# Shaping a minibinder against a DUF4313 protein

The target is a DUF4313 domain-containing protein from Coriobacteriales, possibly a single domain of it. Its site spreads over strands and loops, mixing acidic side chains with aromatic and other nonpolar ones.

Target sequence: MANTDETRPIPIVIDFLGEPTELYLTVEEYYFGGTYVGAVEADTGEPFCDVTVNLGGMPDVDGAMAFIDTNGCPKALRERLRELGLYRPTGIEEKSGFCTYPLVRLDLKAMGPYAVREEVL

Starting minibinder, 66 residues: MRVRVFLFKLTDEGYRKIARFTLDDLTEEEVEFIRRHLIPGPRRNTYVLYFEYNGDIYKLFLRLEN

Structure prediction before any mutation:
Amino acid sequence: MANTDETRPIPIVIDFLGEPTELYLTVEEYYFGGTYVGAVEADTGEPFCDVTVNLGGMPDVDGAMAFIDTNGCPKALRERLRELGLYRPTGIEEKSGFCTYPLVRLDLKAMGPYAVREEVL
Amino acid sequence: MRVRVFLFKLTDEGYRKIARFTLDDLTEEEVEFIRRHLIPGPRRNTYVLYFEYNGDIYKLFLRLEN
Repeated sequence: MANTDETRPIPIVIDFLGEPTELYLTVEEYYFGGTYVGAVEADTGEPFCDVTVNLGGMPDVDGAMAFIDTNGCPKALRERLRELGLYRPTGIEEKSGFCTYPLVRLDLKAMGPYAVREEVL
Repeated sequence: MRVRVFLFKLTDEGYRKIARFTLDDLTEEEVEFIRRHLIPGPRRNTYVLYFEYNGDIYKLFLRLEN
């Protein structure tokens, strides 16, 4: 597409605490390395949650692997992202404190339509 | 300098945003305190602070703005 106008990302809709919630993904590289995925509210651009969590010793297989924040990221969102095919489990988990964080393979190309391209605040 | 602040409370369903506000007219010293003492967020001008109050866990998410 040689000359495209910016279009709004496709919202991801979840039921969070009994309320329908429209979200856009954010996909960024941490300034210290690794891939970050988060979510922002579609109508305000305000931060909603982190999807991924940086546990320090991330595998460097192909740059698309990340731990899912099962503590802070709502289950409804994690399930919706799985339904959309945006990440796949590897079967590897890492424990940190009382939480277990699954290592997943992100499909960064598939995330593109759902993600804002610039920081929204 | 302006700082956008978002306060989250950890629940069984994940973090829930419970407050938002803006700090205006921060001095360079106050901004440097944020940069030096808070956890860097996923983007360069973002910072995070985790704390416990009355048995609950909270997260502050700060974004430094021009």

Every structure and every effect on binding described here comes from computation, with nothing measured in the laboratory. Each step makes one or more swaps in the parent, the best binder so far.

## The binder's strands and first hairpin loop

What happens when F8Q, Y15L and F61Q replace rings on three binder strands? Predicted binding is weaker, so the parent stays. Binder F8 and F61 rest against target P47, while Y15 lies against target G72 and shares a backbone hydrogen bond with it. The variant cannot be placed reliably. Polar glutamines plausibly cover proline poorly, but no swap can be singled out.

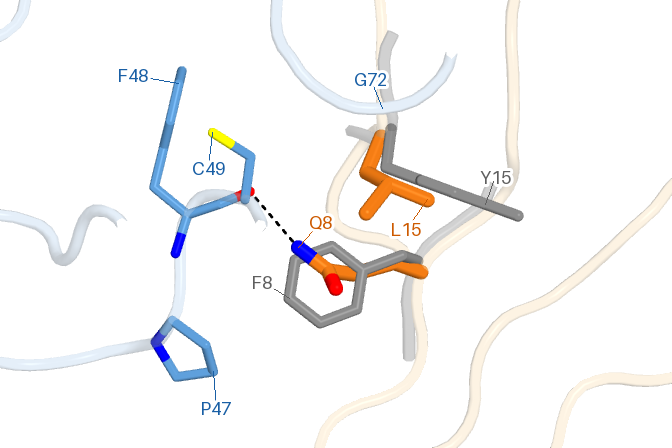
Y15L and F8Q near target P47, F48, C49 and G72, with old side chains gray, new ones orange and target residues blue. The close-ups each come from a single predicted structure, whose polar contacts are dashed; a bond that most other predictions lack is treated as absent in the text.

How do E13W in the loop and R16Y on the second strand fare? The modelled interaction gets weaker, and both are dropped. Binder E13 touches target L17, and R16 lies against target F16 and L17. Aromatic rings might seem suited to this nonpolar patch, and without a trustworthy model of the new complex, the loss remains unexplained.

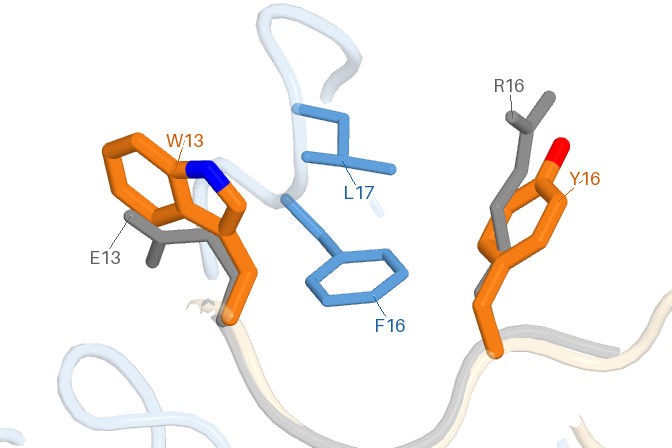
E13W and R16Y beside target F16 and L17.

What about R20F and E65D, on the second and fourth strands? The pair is predicted to weaken binding and is discarded. Binder R20 forms a salt bridge with target E46, whereas E65 has no lasting partner. The variant's placement is uncertain, but phenylalanine cannot supply that charge pairing, a likely cost.

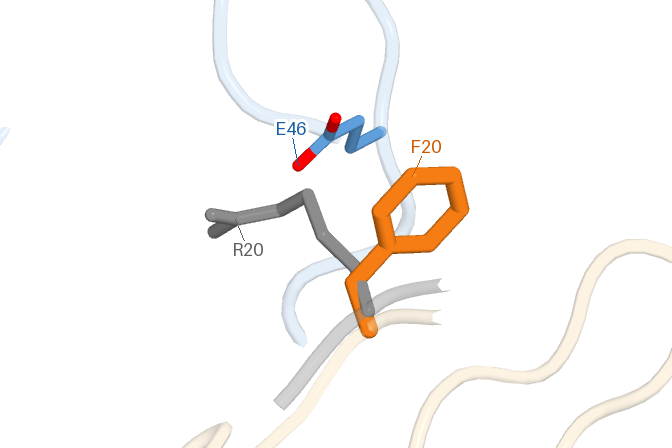
R20F beside target E46.

Does Y53K, on the third strand, matter? Predicted binding is about the same, and the parent stands. Neither side chain steadily reaches the target, though binder R43 gains a contact with target T26.

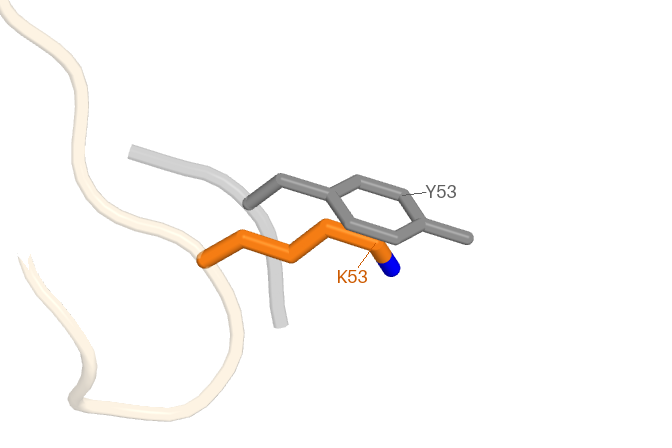
Y53K, with no target residue close enough to draw.

What follows from K17L and R63E, on the second and fourth strands? The modelled interaction gets weaker, and neither is kept. Binder K17 forms salt bridges with target E41 and E46 and a hydrogen bond to the P47 backbone. Binder R63 pairs with target E119 and touches L121. No dependable arrangement emerges for the variant, but losing positive charge probably suits this acidic surface poorly.

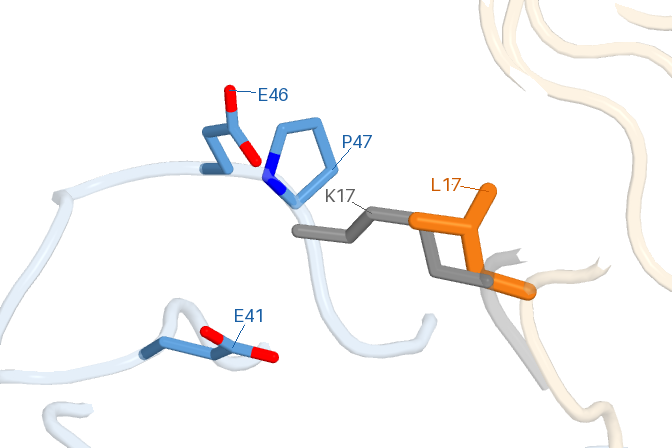
K17L near target E41, E46 and P47.

How does L10K, on the first strand, turn out? It is predicted to strengthen binding and joins the parent. Lysine's long chain preserves leucine's contact with target N71 and adds a hydrogen bond, which may explain the gain. Binder E13 also gains a hydrogen bond to the target L17 backbone, although binder Y15 loses its backbone bond to target G72, and binder K59 its salt bridge to target D50.

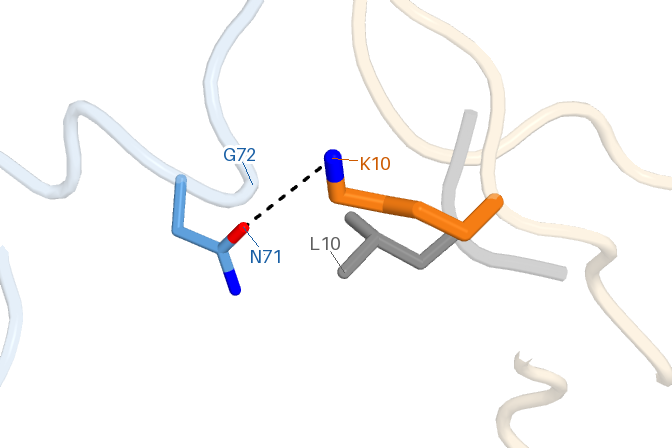
L10K beside target N71 and G72.

What do the strand swaps Y15W, K17E and R63H do together? Predicted binding is much weaker, and the parent is retained. Binder Y15 sits against target G72, and R63 by now only grazes target G45 and P47. The new contacts are unknown. Repulsion is a reasonable suspect, since K17E puts an acid where lysine pairs with target E41 and E46, but that swap is not tested alone.

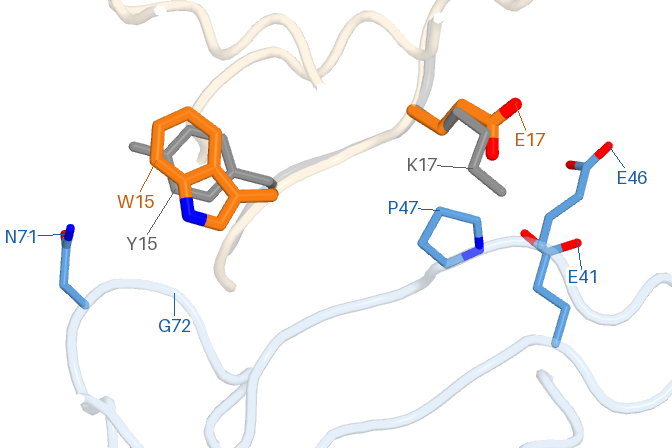
Y15W and K17E laid onto the parent's pose, near target E41, E46, P47, N71 and G72.

## The binder's long loop and the sheet beside it

What comes of G41L in the long loop with F61R on the fourth strand? The modelled interaction holds about level, so neither carries forward. Binder L41 only brushes target D50, while R61 keeps the contact with target P47 and adds a salt bridge to D50. Binder R44 also pairs with target E118. Losses may offset these gains: binder R4 gives up its bridge to target E46, and K10 its packing against target N71.

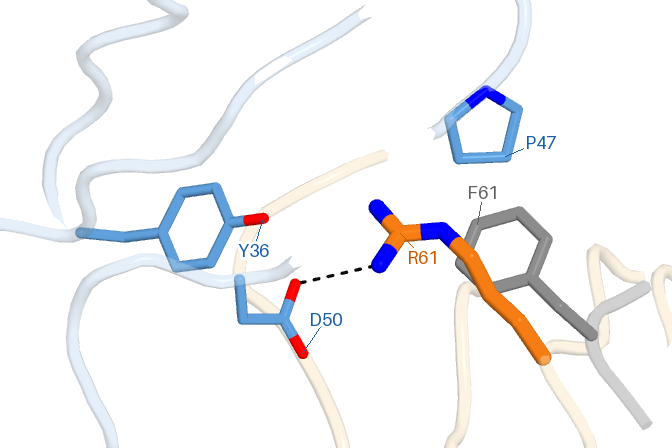
F61R near target Y36, P47 and D50.

Do H37Y in the helix and R44S in the loop shift anything? Predicted binding is essentially unchanged, and the parent stays. Neither position holds a consistent target contact before or after, which fits that result.

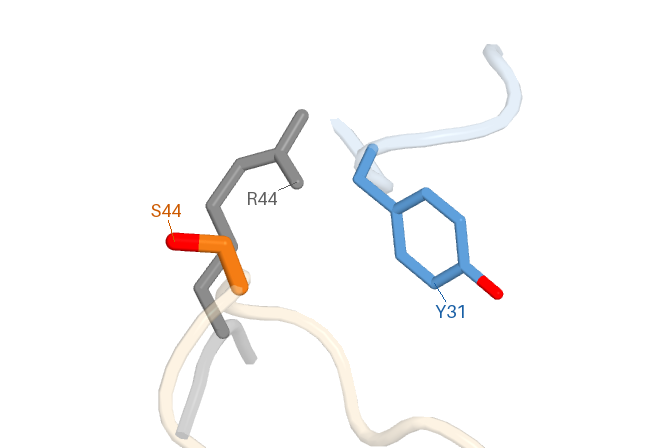
R44S near target Y31.

What is the effect of F6A, on the first strand? It is predicted to weaken binding greatly and is rejected. The ring of binder F6 lies against target E46 and P47, and the alanine variant has no reliable bound model. A methyl group covers far less surface, so this lone swap suggests that the ring's packing is important.

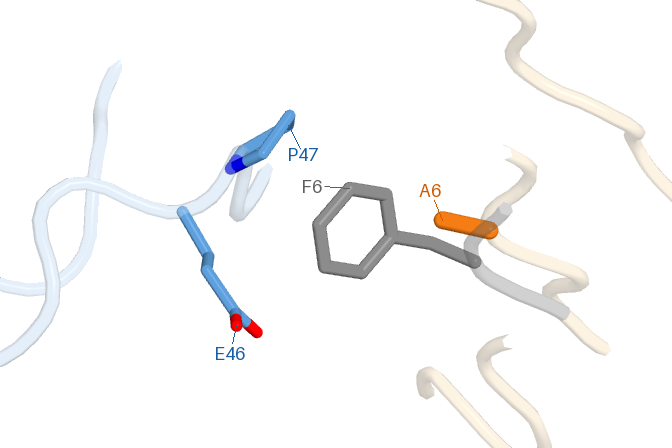
F6A beside target E46 and P47.

How about R36K, R44S and V48S, spanning helix, loop and third strand? The modelled interaction is much the same, and none is adopted. All three positions lack a stable target partner in either form. Elsewhere, binder P42 gains contact with target Y30 and binder K59 bridges to target D50, while K10 loses its packing against target N71.

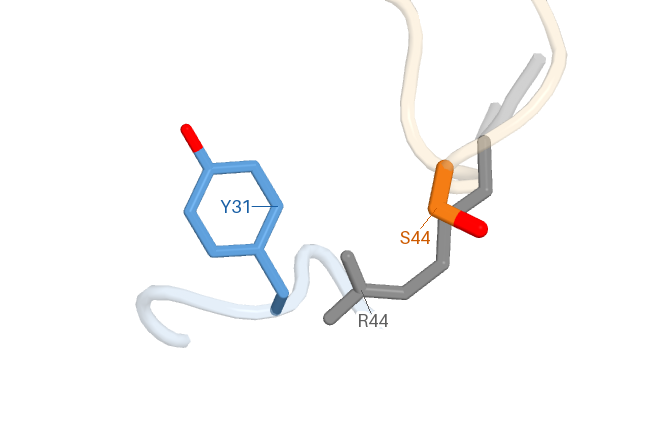
R44S with target Y31 alongside.

Where do D12E in the hairpin loop and T46I on the third strand lead? Predicted binding is stronger, and both enter the parent. Neither position steadily touches the target before or after, so direct contacts do not explain this. The effect may pass through the long loop: binder P42 gains packing against target Y30 and a backbone hydrogen bond with Y31, and binder R44 settles against Y31. Binder K10 again loses its packing against target N71.

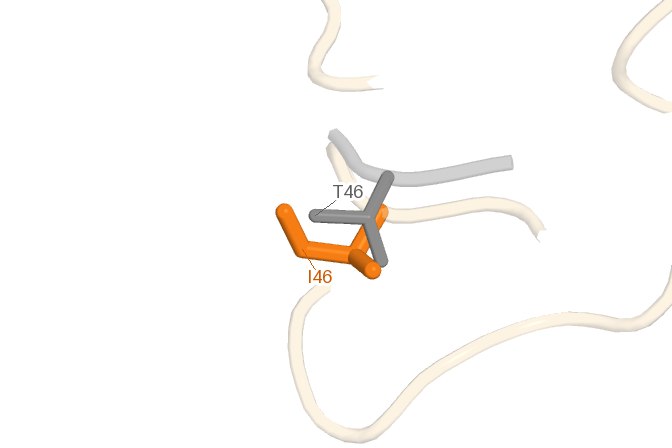
T46I, with no target residue within drawing distance.

What does V48R do on the third strand? The modelled interaction gets stronger, and arginine is kept. Valine has no steady partner, but binder R48 reaches target D50, lying against it and forming a salt bridge. Length and positive charge probably both help, since the earlier short serine makes no such contact. Binder P42 also meets target E28, while F8 loses contact with target P47 and K10 loses a hydrogen bond to the target N71 backbone.

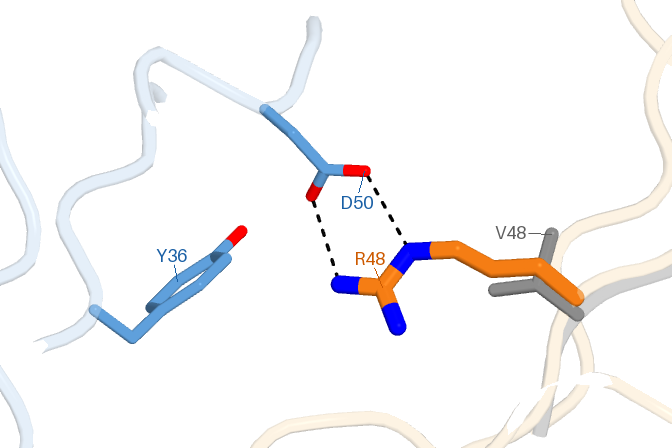
V48R near target Y36 and D50.

What if the long loop takes L38G and R44S? Together they are predicted to strengthen binding, and both carry forward. Binder position 38 has no persistent target contact either way, and S44 touches target Y31 as arginine does. The gains lie elsewhere, with binder F8 against target F48 and binder F61 against target C49 and D50. Flexible glycine may let the binder settle differently, though its contribution is not isolated.

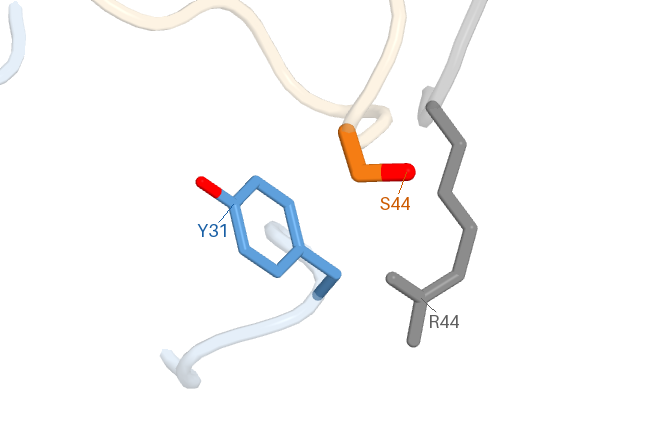
R44S beside target Y31.

How does the binder respond when K10L, S44R and I46T restore three starting residues? Predicted binding is stronger, making this the parent. Binder L10 rests against target N71, which lysine by now only skims. Binder R44 keeps the contact with target Y31, and T46 reaches target L121. Binder Y15 regains its backbone bond to target G72, and binder R16 and I39 meet target F16 and N54 respectively, though R48 loses a hydrogen bond to target Y36. A swap's value may therefore depend on the surrounding sequence.

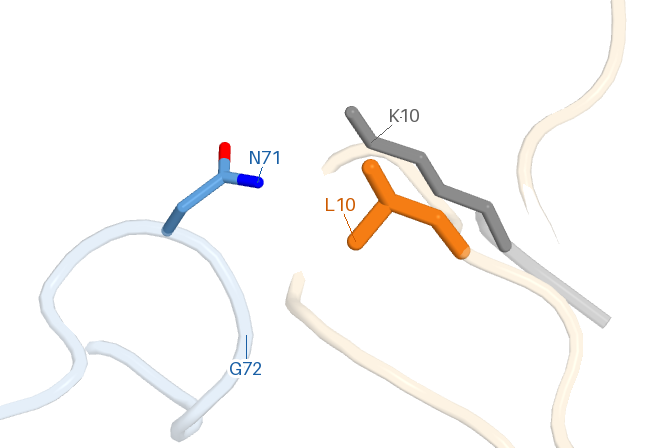
K10L beside target N71 and G72.

What results from P42V in the loop and R48M on the third strand? The modelled interaction gets far weaker, and the parent stands. Binder V42 retains proline's contacts with target Y30, Y31 and Y36 and adds E28. Uncharged M48 only grazes target D50, losing the salt bridge and a hydrogen bond to the target L121 backbone. Binder F8, T11 and I39 also lose contacts. This points toward arginine's removal, but losing proline's rigidity could contribute.

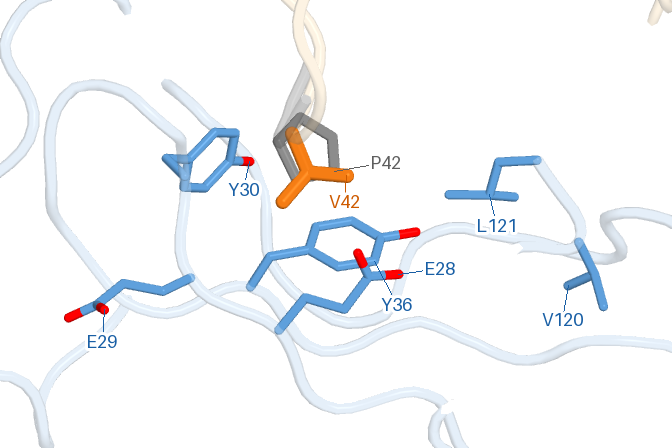
P42V among target E28, E29, Y30, Y36, V120 and L121.

And P40A, in the same loop? Predicted binding hardly moves, so proline stays. Both residues touch target F32 and hydrogen bond through their backbone to target N54, so these contacts do not appear to need the ring.

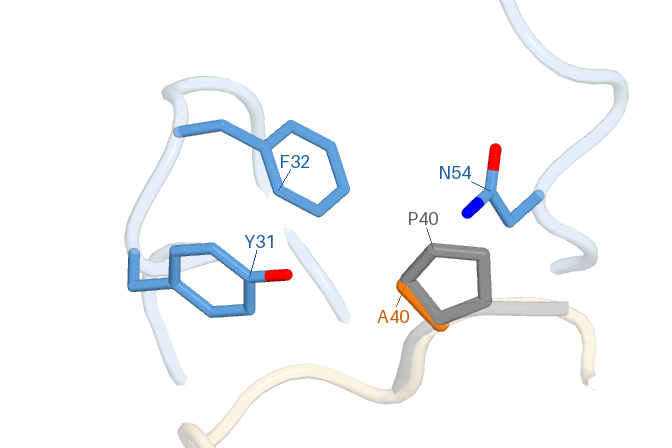
P40A near target Y31, F32 and N54.

## The whole interface

The best design is the parent produced by K10L, S44R and I46T. It differs from the start only by D12E, L38G and V48R, yet its predicted binding is far stronger, and its interface is modelled with confidence.

Final sequence: MRVRVFLFKLTEEGYRKIARFTLDDLTEEEVEFIRRHGIPGPRRNTYRLYFEYNGDIYKLFLRLEN

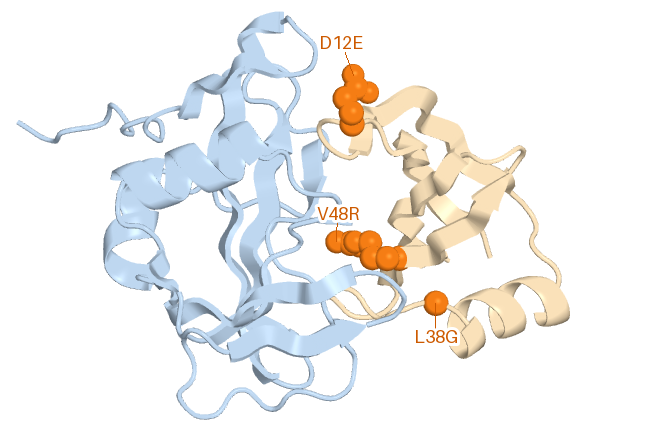
The final complex, with the target pale blue, the binder pale orange and side chains that differ from the start as orange spheres.

The predictions favor a binder that covers target P47 with large side chains and meets the surrounding acids with positive charge. Single swaps give the clearest support to the ring of binder F6, over target E46 and P47, and to the long, basic R48, facing target D50. Grouped swaps suggest keeping binder K17 and R20 for the target E41 and E46 patch, along with binder F8 and F61, although arginine at 61 is tolerated alongside G41L.

At the edges, the favored design sets binder L10 against target N71 and uses backbone hydrogen bonds from binder Y15, P40 and P42 to target G72, N54 and Y31 respectively. Alanine serves about as well at position 40. The predictions argue against shrinking F6 to alanine, stripping or reversing the positive charges that face these acids, and placing bulky aromatics at binder positions 13 and 16 together.